Target, a zinc-finger domain-containing protein from Pseudonocardiaceae: MKPEDIAETAWTRYRWRKVNTVHDQATECAGEVRHHTYRFYMPDSPRYERCVGLGWCSRCRRWQATMVHVPRAVDLPDPLAGLDPDQRDRLRRSEYALVRHLDRVDRRNAKP

Starting design, a 90-residue minibinder: MKLSEKEKVELFIIKLKVIIKFLKYALKKYDSKKFAKIFLAAYDSMEEVYDELMDSPKLSPKDYRELEKAWKEFEKELDRLIKEALRRSR

This is the structural model for those sequences.
């Protein structure tokens, strides 16, 4: 095994890595890309329709965040609704923390 | 004897330090291939506990901040170990 093979494996799995695009081109990863879109601004903000679209793969630990326009009338799911207010606030302030949380929820739901 | 949530956080932070010391020993003892396996197993184990604690509704805001601080320092120490492991492999 080459040294760079060991380093690549450890680095790829060890840390979540923010990227521009998760798996939208020919890649070596066959993992499923998950998505979640959420409101960043308060409902009274003129920017309320500027949402964050998260994408991530739990296999290679790559994730992305993009701006997504979502009309004001569209009701977005809130997977954080059951959490304590302080936890919701903490997760909404950090795309990284939110991605990690959503990934854990998906993995727990995928293991019956 | 049931541990309080604060005690769980304190013990976890101590365990992170113990794991770093163990990984420093393992880095000296094993080749890079075996070290990488040991490193990833240790990280996965600690990450699972960290995530469980961070998802707990019973922690105070101070406990969350202490956990996040300790976790960031842990990852910084792990980066140093990976860098050293790669240097030795050349």
């Amino acid at each position: 095994m080459k040294p760079e093979d060991i380093a690549e494996t450890a680095w790829t799995r060890y840390r979540w890595r923010k990227v521009n695009t998760v798996h939208d081109q020919a890649t070596e990863c066959a993992g499923e890309v998950r998505h979640h879109t959420y409101r960043f601004y308060m409902p009274d903000s003129p920017r309320y329709e500027r949402c964050v679209g998260l994408g991530w793969c739990s296999r290679c630990r790559r994730w992305q965040a993009t701006m997504v326009h979502v009309p004001r009338a569209v009701d977005l799911p809130d997977p954080l609704a059951g959490l304590d207010p302080d936890q919701r606030d903490r997760l909404r302030r950090s795309e990284y923390a939110l991605v990690r949380h959503l990934d854990r929820v998906d993995r727990r739901n995928a293991k019956p | 004897m049931k541990l309080s949530e604060k005690e769980k956080v304190e013990l976890f932070i101590i365990k992170l330090k113990v794991i770093i010391k163990f990984l420093k020993y393992a880095l000296k003892k094993y080749d890079s291939k075996k070290f990488a396996k040991i490193f990833l197993a240790a990280y996965d184990s600690m990450e699972e506990v960290y995530d469980e604690l961070m998802d707990s509704p019973k922690l105070s805001p101070k406990d969350y901040r202490e956990l996040e601080k300790a976790w960031k320092e842990f990852e910084k120490e792990l980066d140093r170990l990976i860098k050293e492991a790669l240097r030795r492999s050349r």

The site has two regions. The target's N-terminal helix offers nonpolar surface at I6, A7, A10, W11 and Y14, with R15 just beyond. Beside it lies an arginine-rich face that includes R61, R90, R100, R104 and R108, along with Q87 and Y96. The binder meets these through its second and third helices and the connecting loop. All structures and binding outcomes here are computer predictions, and none has been measured.

## Candidate 1: F39N/E47A/L78A

The first parent sequence is the starting design, where binder F39 and L78 rest against target Y14, and binder E47 forms salt bridges with target R61 and R100. With F39N/E47A/L78A, the complex is predicted to form far less readily. No reliable binding arrangement emerges. Removing nonpolar packing and charge pairing together is probably too much, though their shares cannot be separated.

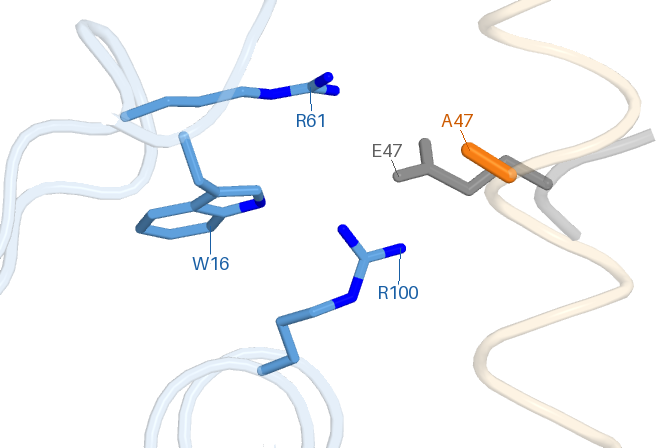
E47A beside target W16, R61 and R100, with the old side chain gray, the new one orange and target residues blue. These views use one predicted model apiece and draw its polar contacts as dashes; the text follows the consensus of the predictions, so the two can differ.

## Candidate 2: L40P

Binder L40, in helix 2, touches target A10. L40P behaves in the model much like the parent sequence. The proline lies against target Y14 instead, which may offset the helix strain proline usually brings. It is not kept.

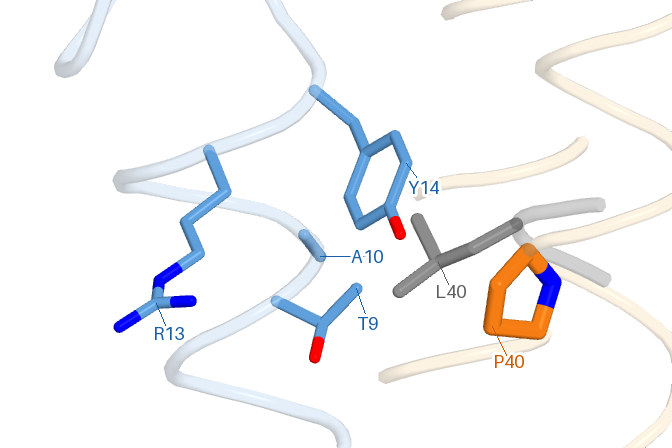
L40P with target T9, A10, R13 and Y14.

## Candidate 3: P61N

Binder P61, at the start of helix 3, grazes target D86. In the P61N variant, predicted recognition of the target improves. The asparagine hydrogen-bonds to target R90, as do the backbones of binder L59 and S60, while binder M54 leaves R90 and L40 leaves target A10. The loop and asparagine seem to give the arginine a better set of acceptors. P61N enters the parent sequence.

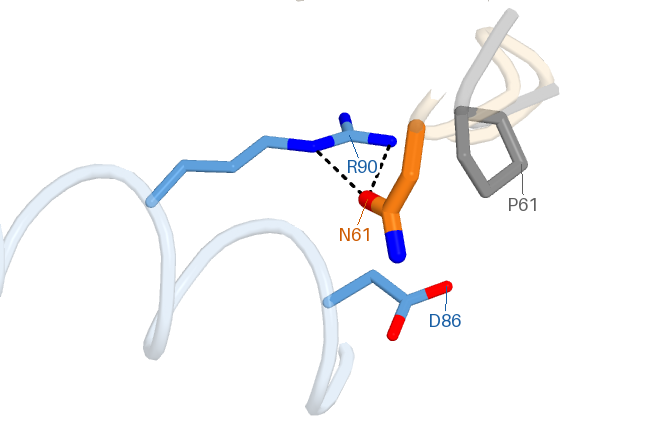
P61N with target D86 and R90.

## Candidate 4: A36L

Binder A36, in helix 2, sits against target W11. The prediction for A36L is essentially flat. The leucine reaches target I6 and A7, and binder W71 and D79 gain polar contacts with target Y96 and R17, but binder F39 loses W11. This looks like an even trade, and alanine stays.

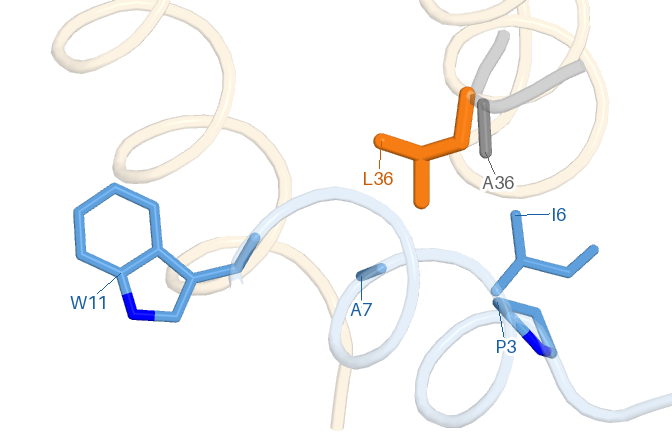
A36L with target P3, I6, A7 and W11.

## Candidate 5: A85Y

Binder A85 meets target W11 from helix 3. The A85Y variant is expected to bind about as well as the parent sequence. The tyrosine and binder A36 now touch target I6, while binder F35, A36 and F39 come away from W11. Added bulk apparently redistributes the packing without improving it, and the substitution is dropped.

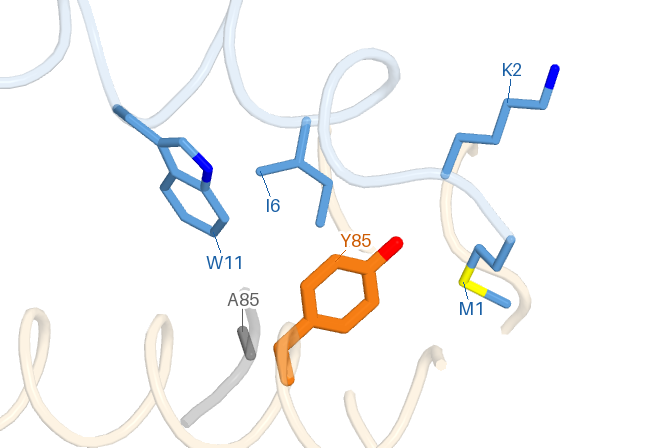
A85Y with target M1, K2, I6 and W11.

## Candidate 6: S60Q

Binder S60, in the loop, hydrogen-bonds to target R90 through its backbone. The computed verdict on S60Q is destabilizing for binding. The glutamine finds no lasting partner, binder L59 and N61 also release R90, and binder F39 loses target W11. R90 returns to binder M54, as in the starting design. Serine probably supports the local shape that holds R90, and it is retained.

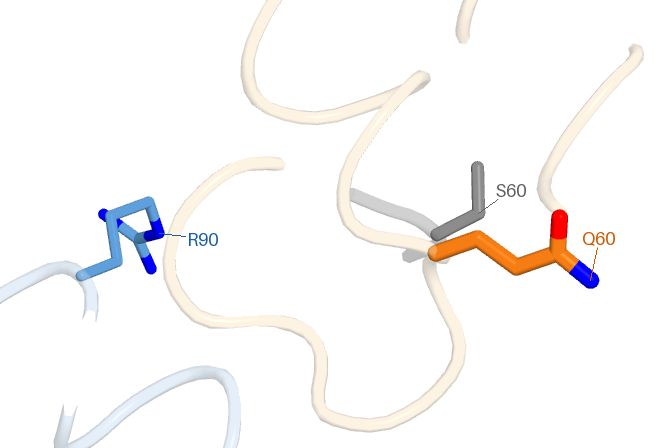
S60Q with target R90.

## Candidate 7: E75Q/D79Q/L86F

In helix 3, binder E75 touches target R15 and hydrogen-bonds to Y14 and Y96. Binder D79 bonds to target Y14 and pairs with R15, and binder L86 lies on target W11. With E75Q/D79Q/L86F, the complex is expected to form less readily. Both glutamines make only glancing contact, and the phenylalanine moves to target E4. Neutralizing the acids beside R15 is a plausible cause, but binder F35 and A36 also lose W11. The set is discarded.

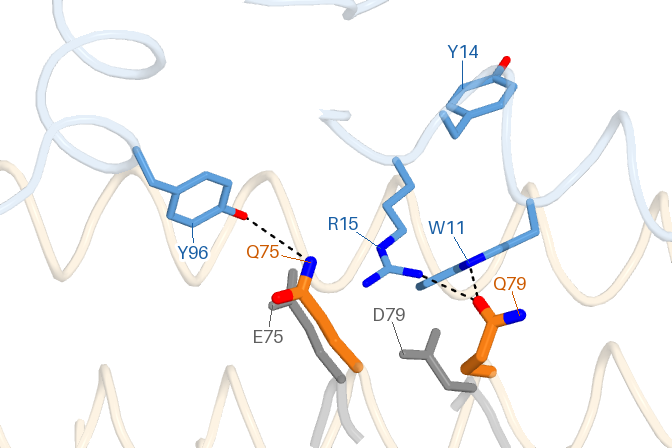
E75Q and D79Q with target W11, Y14, R15 and Y96.

## Candidate 8: Y43F/D51E/Y64W

Binder Y43 rests on target Y14, binder D51 pairs with target R100 and R104, and binder Y64 lies along target R90. Y43F/D51E/Y64W is modelled as roughly equivalent to the parent sequence. Each new residue keeps the same partners, though binder S60 loses its bond to R90. Preserving the rings and the charge seems sufficient here, but none of these is carried forward.

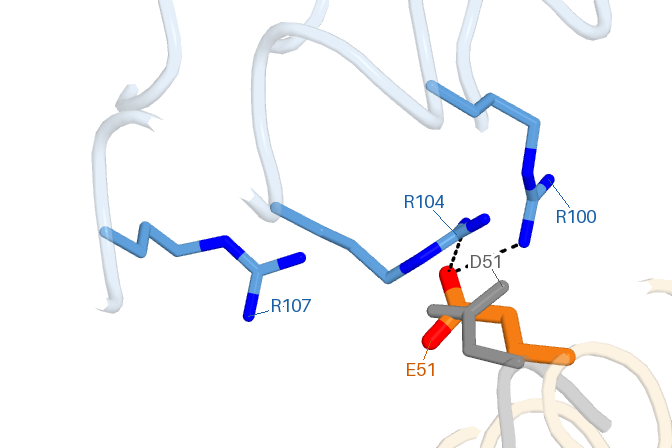
D51E with target R100, R104 and R107.

## Candidate 9: Y50E

Binder Y50, in helix 2, lies against target R100. In the Y50E variant, predicted recognition is poorer. The glutamate forms a salt bridge with R100, but binder E47 loses its own, and binder F39 and L59 lose target W11 and R90, respectively. A further acid between binder E47 and D51 may simply compete for the same arginine. Tyrosine stays.

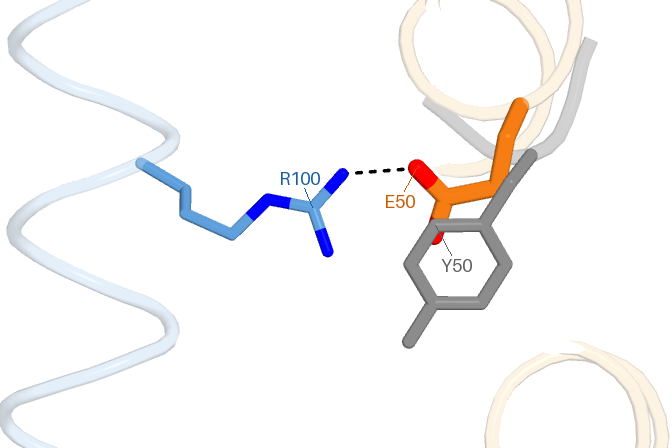
Y50E with target R100.

## Candidate 10: Y64D

Binder Y64, in helix 3, flanks target R90. For Y64D, predicted binding is down. The aspartate keeps the contact and adds a salt bridge, while binder S60 loses its bond to R90. That bond also vanished in candidate 8 without evident cost, so the likelier explanation is that a broad ring suits this spot better than a small charged group. Y64 is retained.

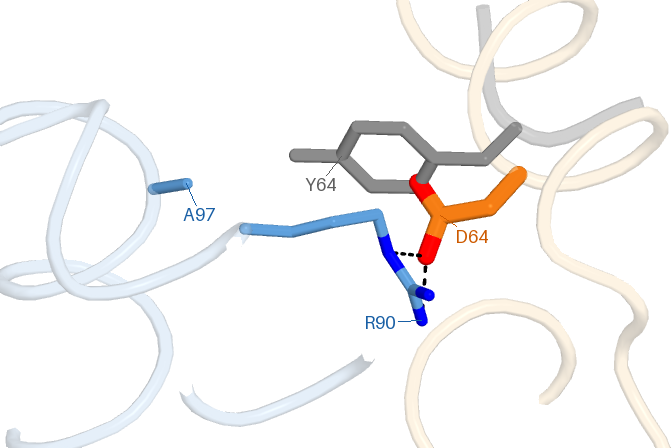
Y64D with target R90 and A97.

## Candidate 11: Y50L

This candidate returns to binder Y50 and its contact with target R100. The Y50L variant is predicted to bind about the same. Leucine only brushes R100, so the ring's contact appears dispensable, and the glutamate's penalty more likely came from its charge. The parent sequence is unchanged.

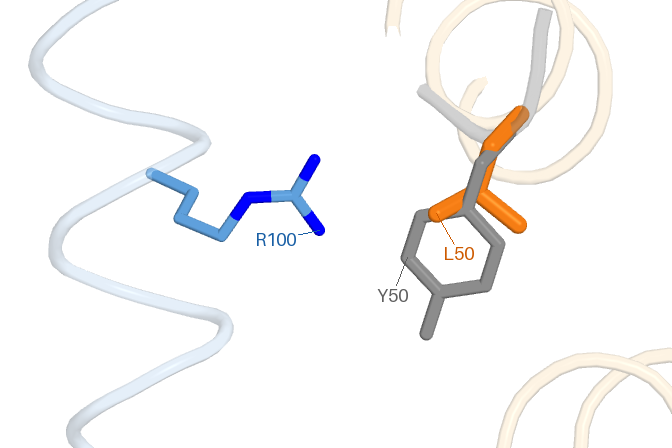
Y50L with target R100.

## Candidate 12: L40M/D55S/N61H

Binder L40 lightly touches target A10 and Y14. Binder D55 pairs with target R104 and R108 and bonds through its backbone to Q87, while binder N61 bonds to target R90. The computed verdict on L40M/D55S/N61H is strongly destabilizing. The model cannot settle on a bound arrangement. Since position 40 tolerated proline, suspicion falls on the two polar positions, though neither is isolated. The set is dropped.

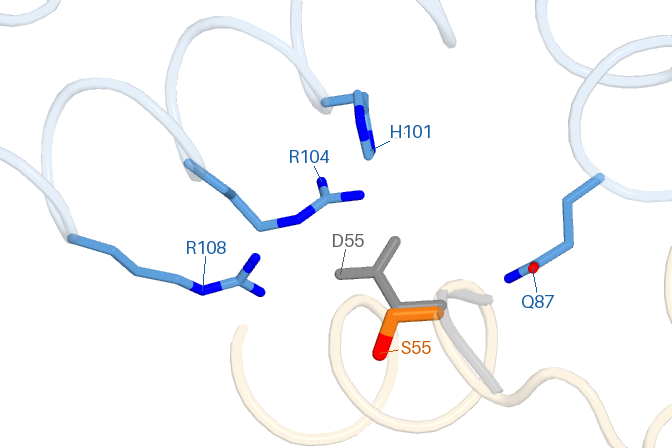
D55S, laid onto the parent sequence's pose, with target Q87, H101, R104 and R108.

## Candidate 13: A36F/P57Y/L78V

Binder A36 touches target W11, binder P57 in the loop skims target D84 and Q87, and binder L78 rests on target Y14. With A36F/P57Y/L78V, the complex is predicted to form less readily. The binder sits differently, with the phenylalanine on target I6 and A7 and the tyrosine hardly engaged. The valine loses Y14, as does binder I82. Thinner packing there may contribute, but any of the three could be responsible, and none is kept.

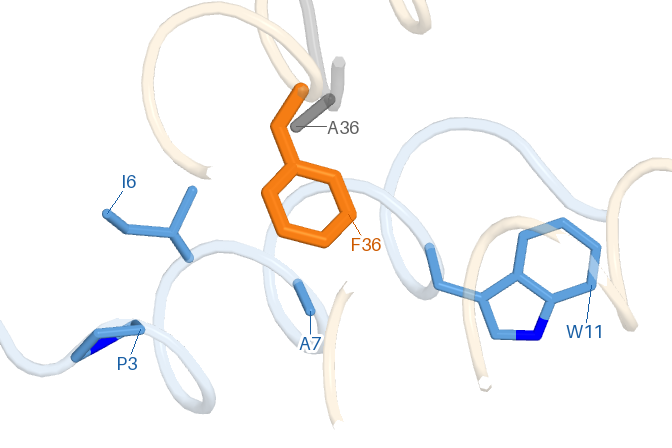
A36F with target P3, I6, A7 and W11.

## Candidate 14: K33E/I82V/L86K

Binder K33, in helix 2, has no regular partner on the target. In helix 3, binder I82 touches target W11 and Y14, and binder L86 touches W11. K33E/I82V/L86K behaves in the model as an improved binder. The valine and lysine keep those partners, the glutamate meets target P3, and binder A36 and K37 gain contact around target I6. A closer fit to the N-terminal helix may explain the gain, which belongs to the set as a whole. All three join the parent sequence.

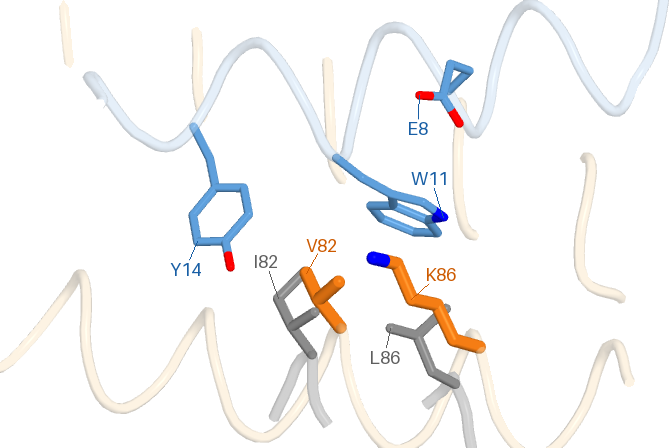
I82V and L86K with target E8, W11 and Y14.

## Candidate 15: Y43W

Binder Y43, in helix 2, now lies against target R13 and Y14. In the Y43W variant, computed recognition is poorer. The indole touches target Y14 and R15 and bonds to the Y14 backbone, but binder L40 and D44 lose target R13, and binder F39 loses target A10. Since phenylalanine was tolerated in candidate 8, the larger ring probably displaces its neighbors. Tyrosine remains.

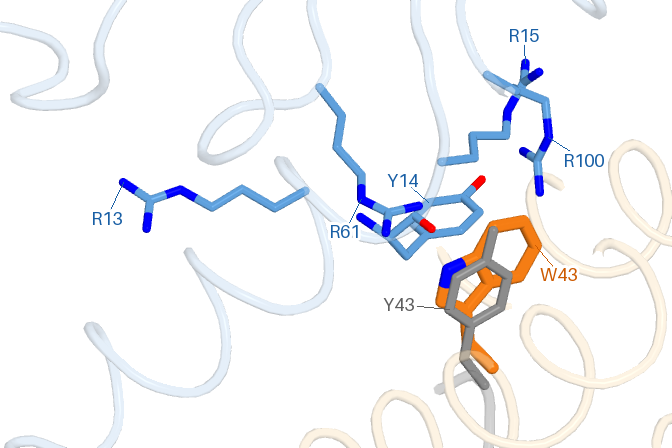
Y43W with target R13, Y14, R15, R61 and R100.

## Candidate 16: F12L/F39L/K72L

Binder F12 in helix 1 and K72 in helix 3 make no persistent target contact, while binder F39 spans target A10, W11 and Y14. For F12L/F39L/K72L, predicted binding is up. The binder reseats, with L39 and L40 on target W11, L72 on target Y96, and S32 bonded to the backbone of target P3. Binder F35 trades W11 for target A7, and L12 stays clear of the target. Nonpolar contact at Y96 and less positive charge near the arginines could both help, but no substitution is isolated. All three are carried forward.

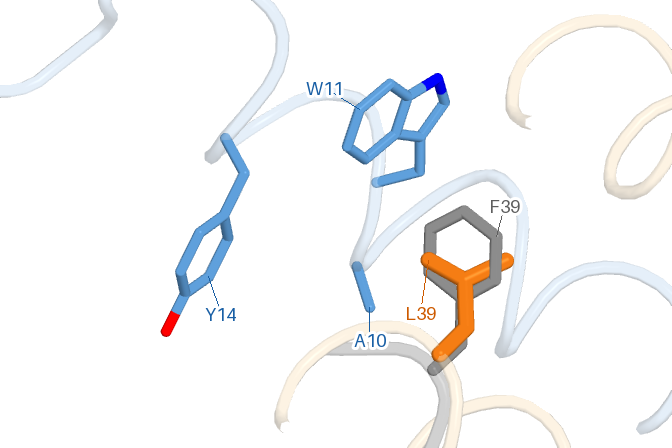
F39L with target A10, W11 and Y14.

## Candidate 17: Y43W/E75K/S89K

Binder Y43 touches target W11 and Y14. Binder E75 pairs with target R15 and hydrogen-bonds to Y96, and binder S89, near the C-terminus, touches target E4. The Y43W/E75K/S89K variant is expected to bind far worse. The tryptophan keeps Y14 but not W11, K75 scarcely reaches Y96, K89 disengages, and binder L72 loses Y96. Reversing the charge beside R15 plausibly compounds a tryptophan that was already unfavorable alone. The set is discarded.

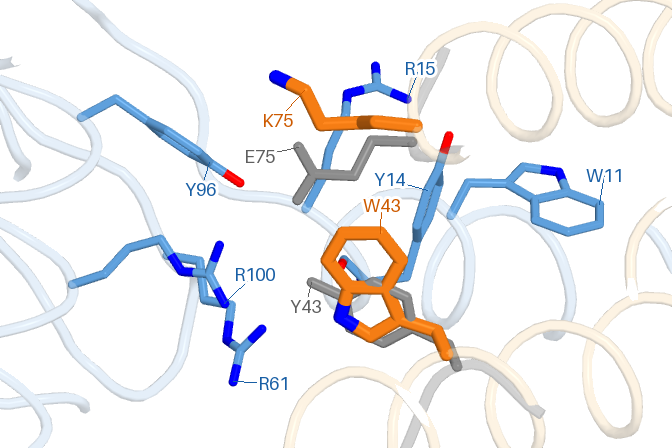
Y43W and E75K with target W11, Y14, R15, R61, Y96 and R100.

## Candidate 18: F35W/N61L/E75P

Binder F35 rests on target A7, binder N61 touches target D86 and bonds to R90, and binder E75 links target R15 and Y96. The computed verdict on F35W/N61L/E75P is strongly destabilizing. The tryptophan keeps A7, but the leucine loses the target. The proline touches target W11 and R15 without glutamate's polar bonds and may distort helix 3. The lost polar anchors are a likely cause, though the effects cannot be separated. None of these is kept.

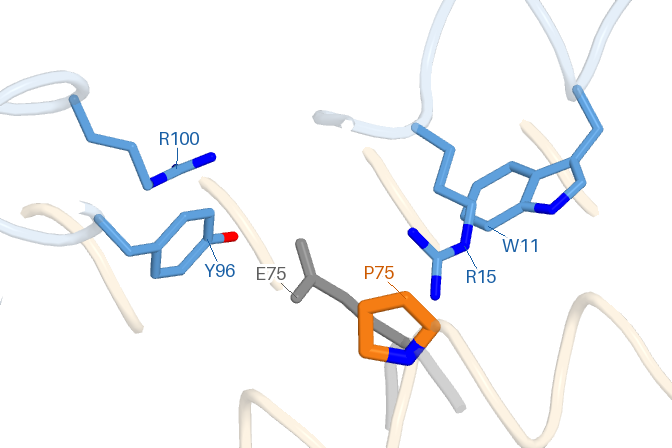
E75P with target W11, R15, Y96 and R100.

## The final design

Candidate 16 is the best overall. It carries F12L/K33E/F39L/P61N/K72L/I82V/L86K and is predicted, with a confidently modelled interface, to bind far better than the starting design.

Final sequence: MKLSEKEKVELLIIKLKVIIKFLKYALKKYDSEKFAKILLAAYDSMEEVYDELMDSPKLSNKDYRELEKAWLEFEKELDRLVKEAKRRSR

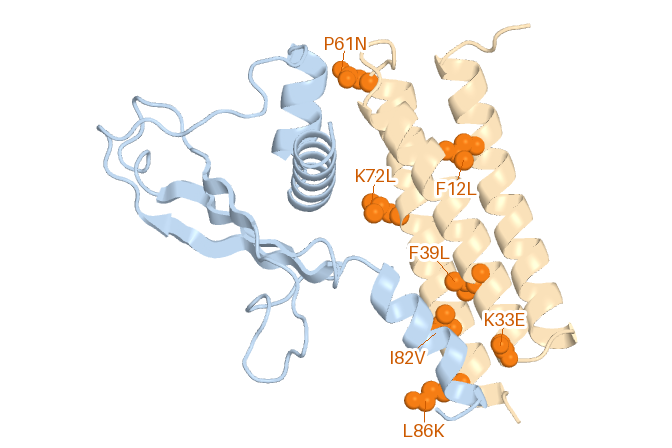
The final complex, with the target pale blue, the binder pale orange and side chains that differ from the start as orange spheres.

## What this target wants

Against the target's N-terminal helix, the predictions favor closely fitted nonpolar side chains. Binder L39, L40, Y43, L78 and V82 surround target W11, with F35 and A36 at A7. Binder K86 pairs with target D5 and E8, and L72 meets target Y96. Extra bulk at binder 36 or 85 brings no predicted gain, and position 43 favors a tyrosine-sized ring over tryptophan.

Against the arginines, the predictions favor acids at particular places: binder E47 for target R61 and R100, D51 for R100 and R104, D55 for R104 and R108, and E75 and D79 for R15. Every candidate that removed one of these charges fared worse, though always alongside other substitutions. Target R90 is best served by the backbone of binder L59 and S60, an asparagine at 61 and an aromatic residue at 64. P61N is the only improvement traced to a single substitution.

The predictions argue against glutamine at binder 60 and against added acids at 50 or 64. Both acids form a new salt bridge and still lower predicted binding, so a charge pair has to be weighed against the contacts it displaces.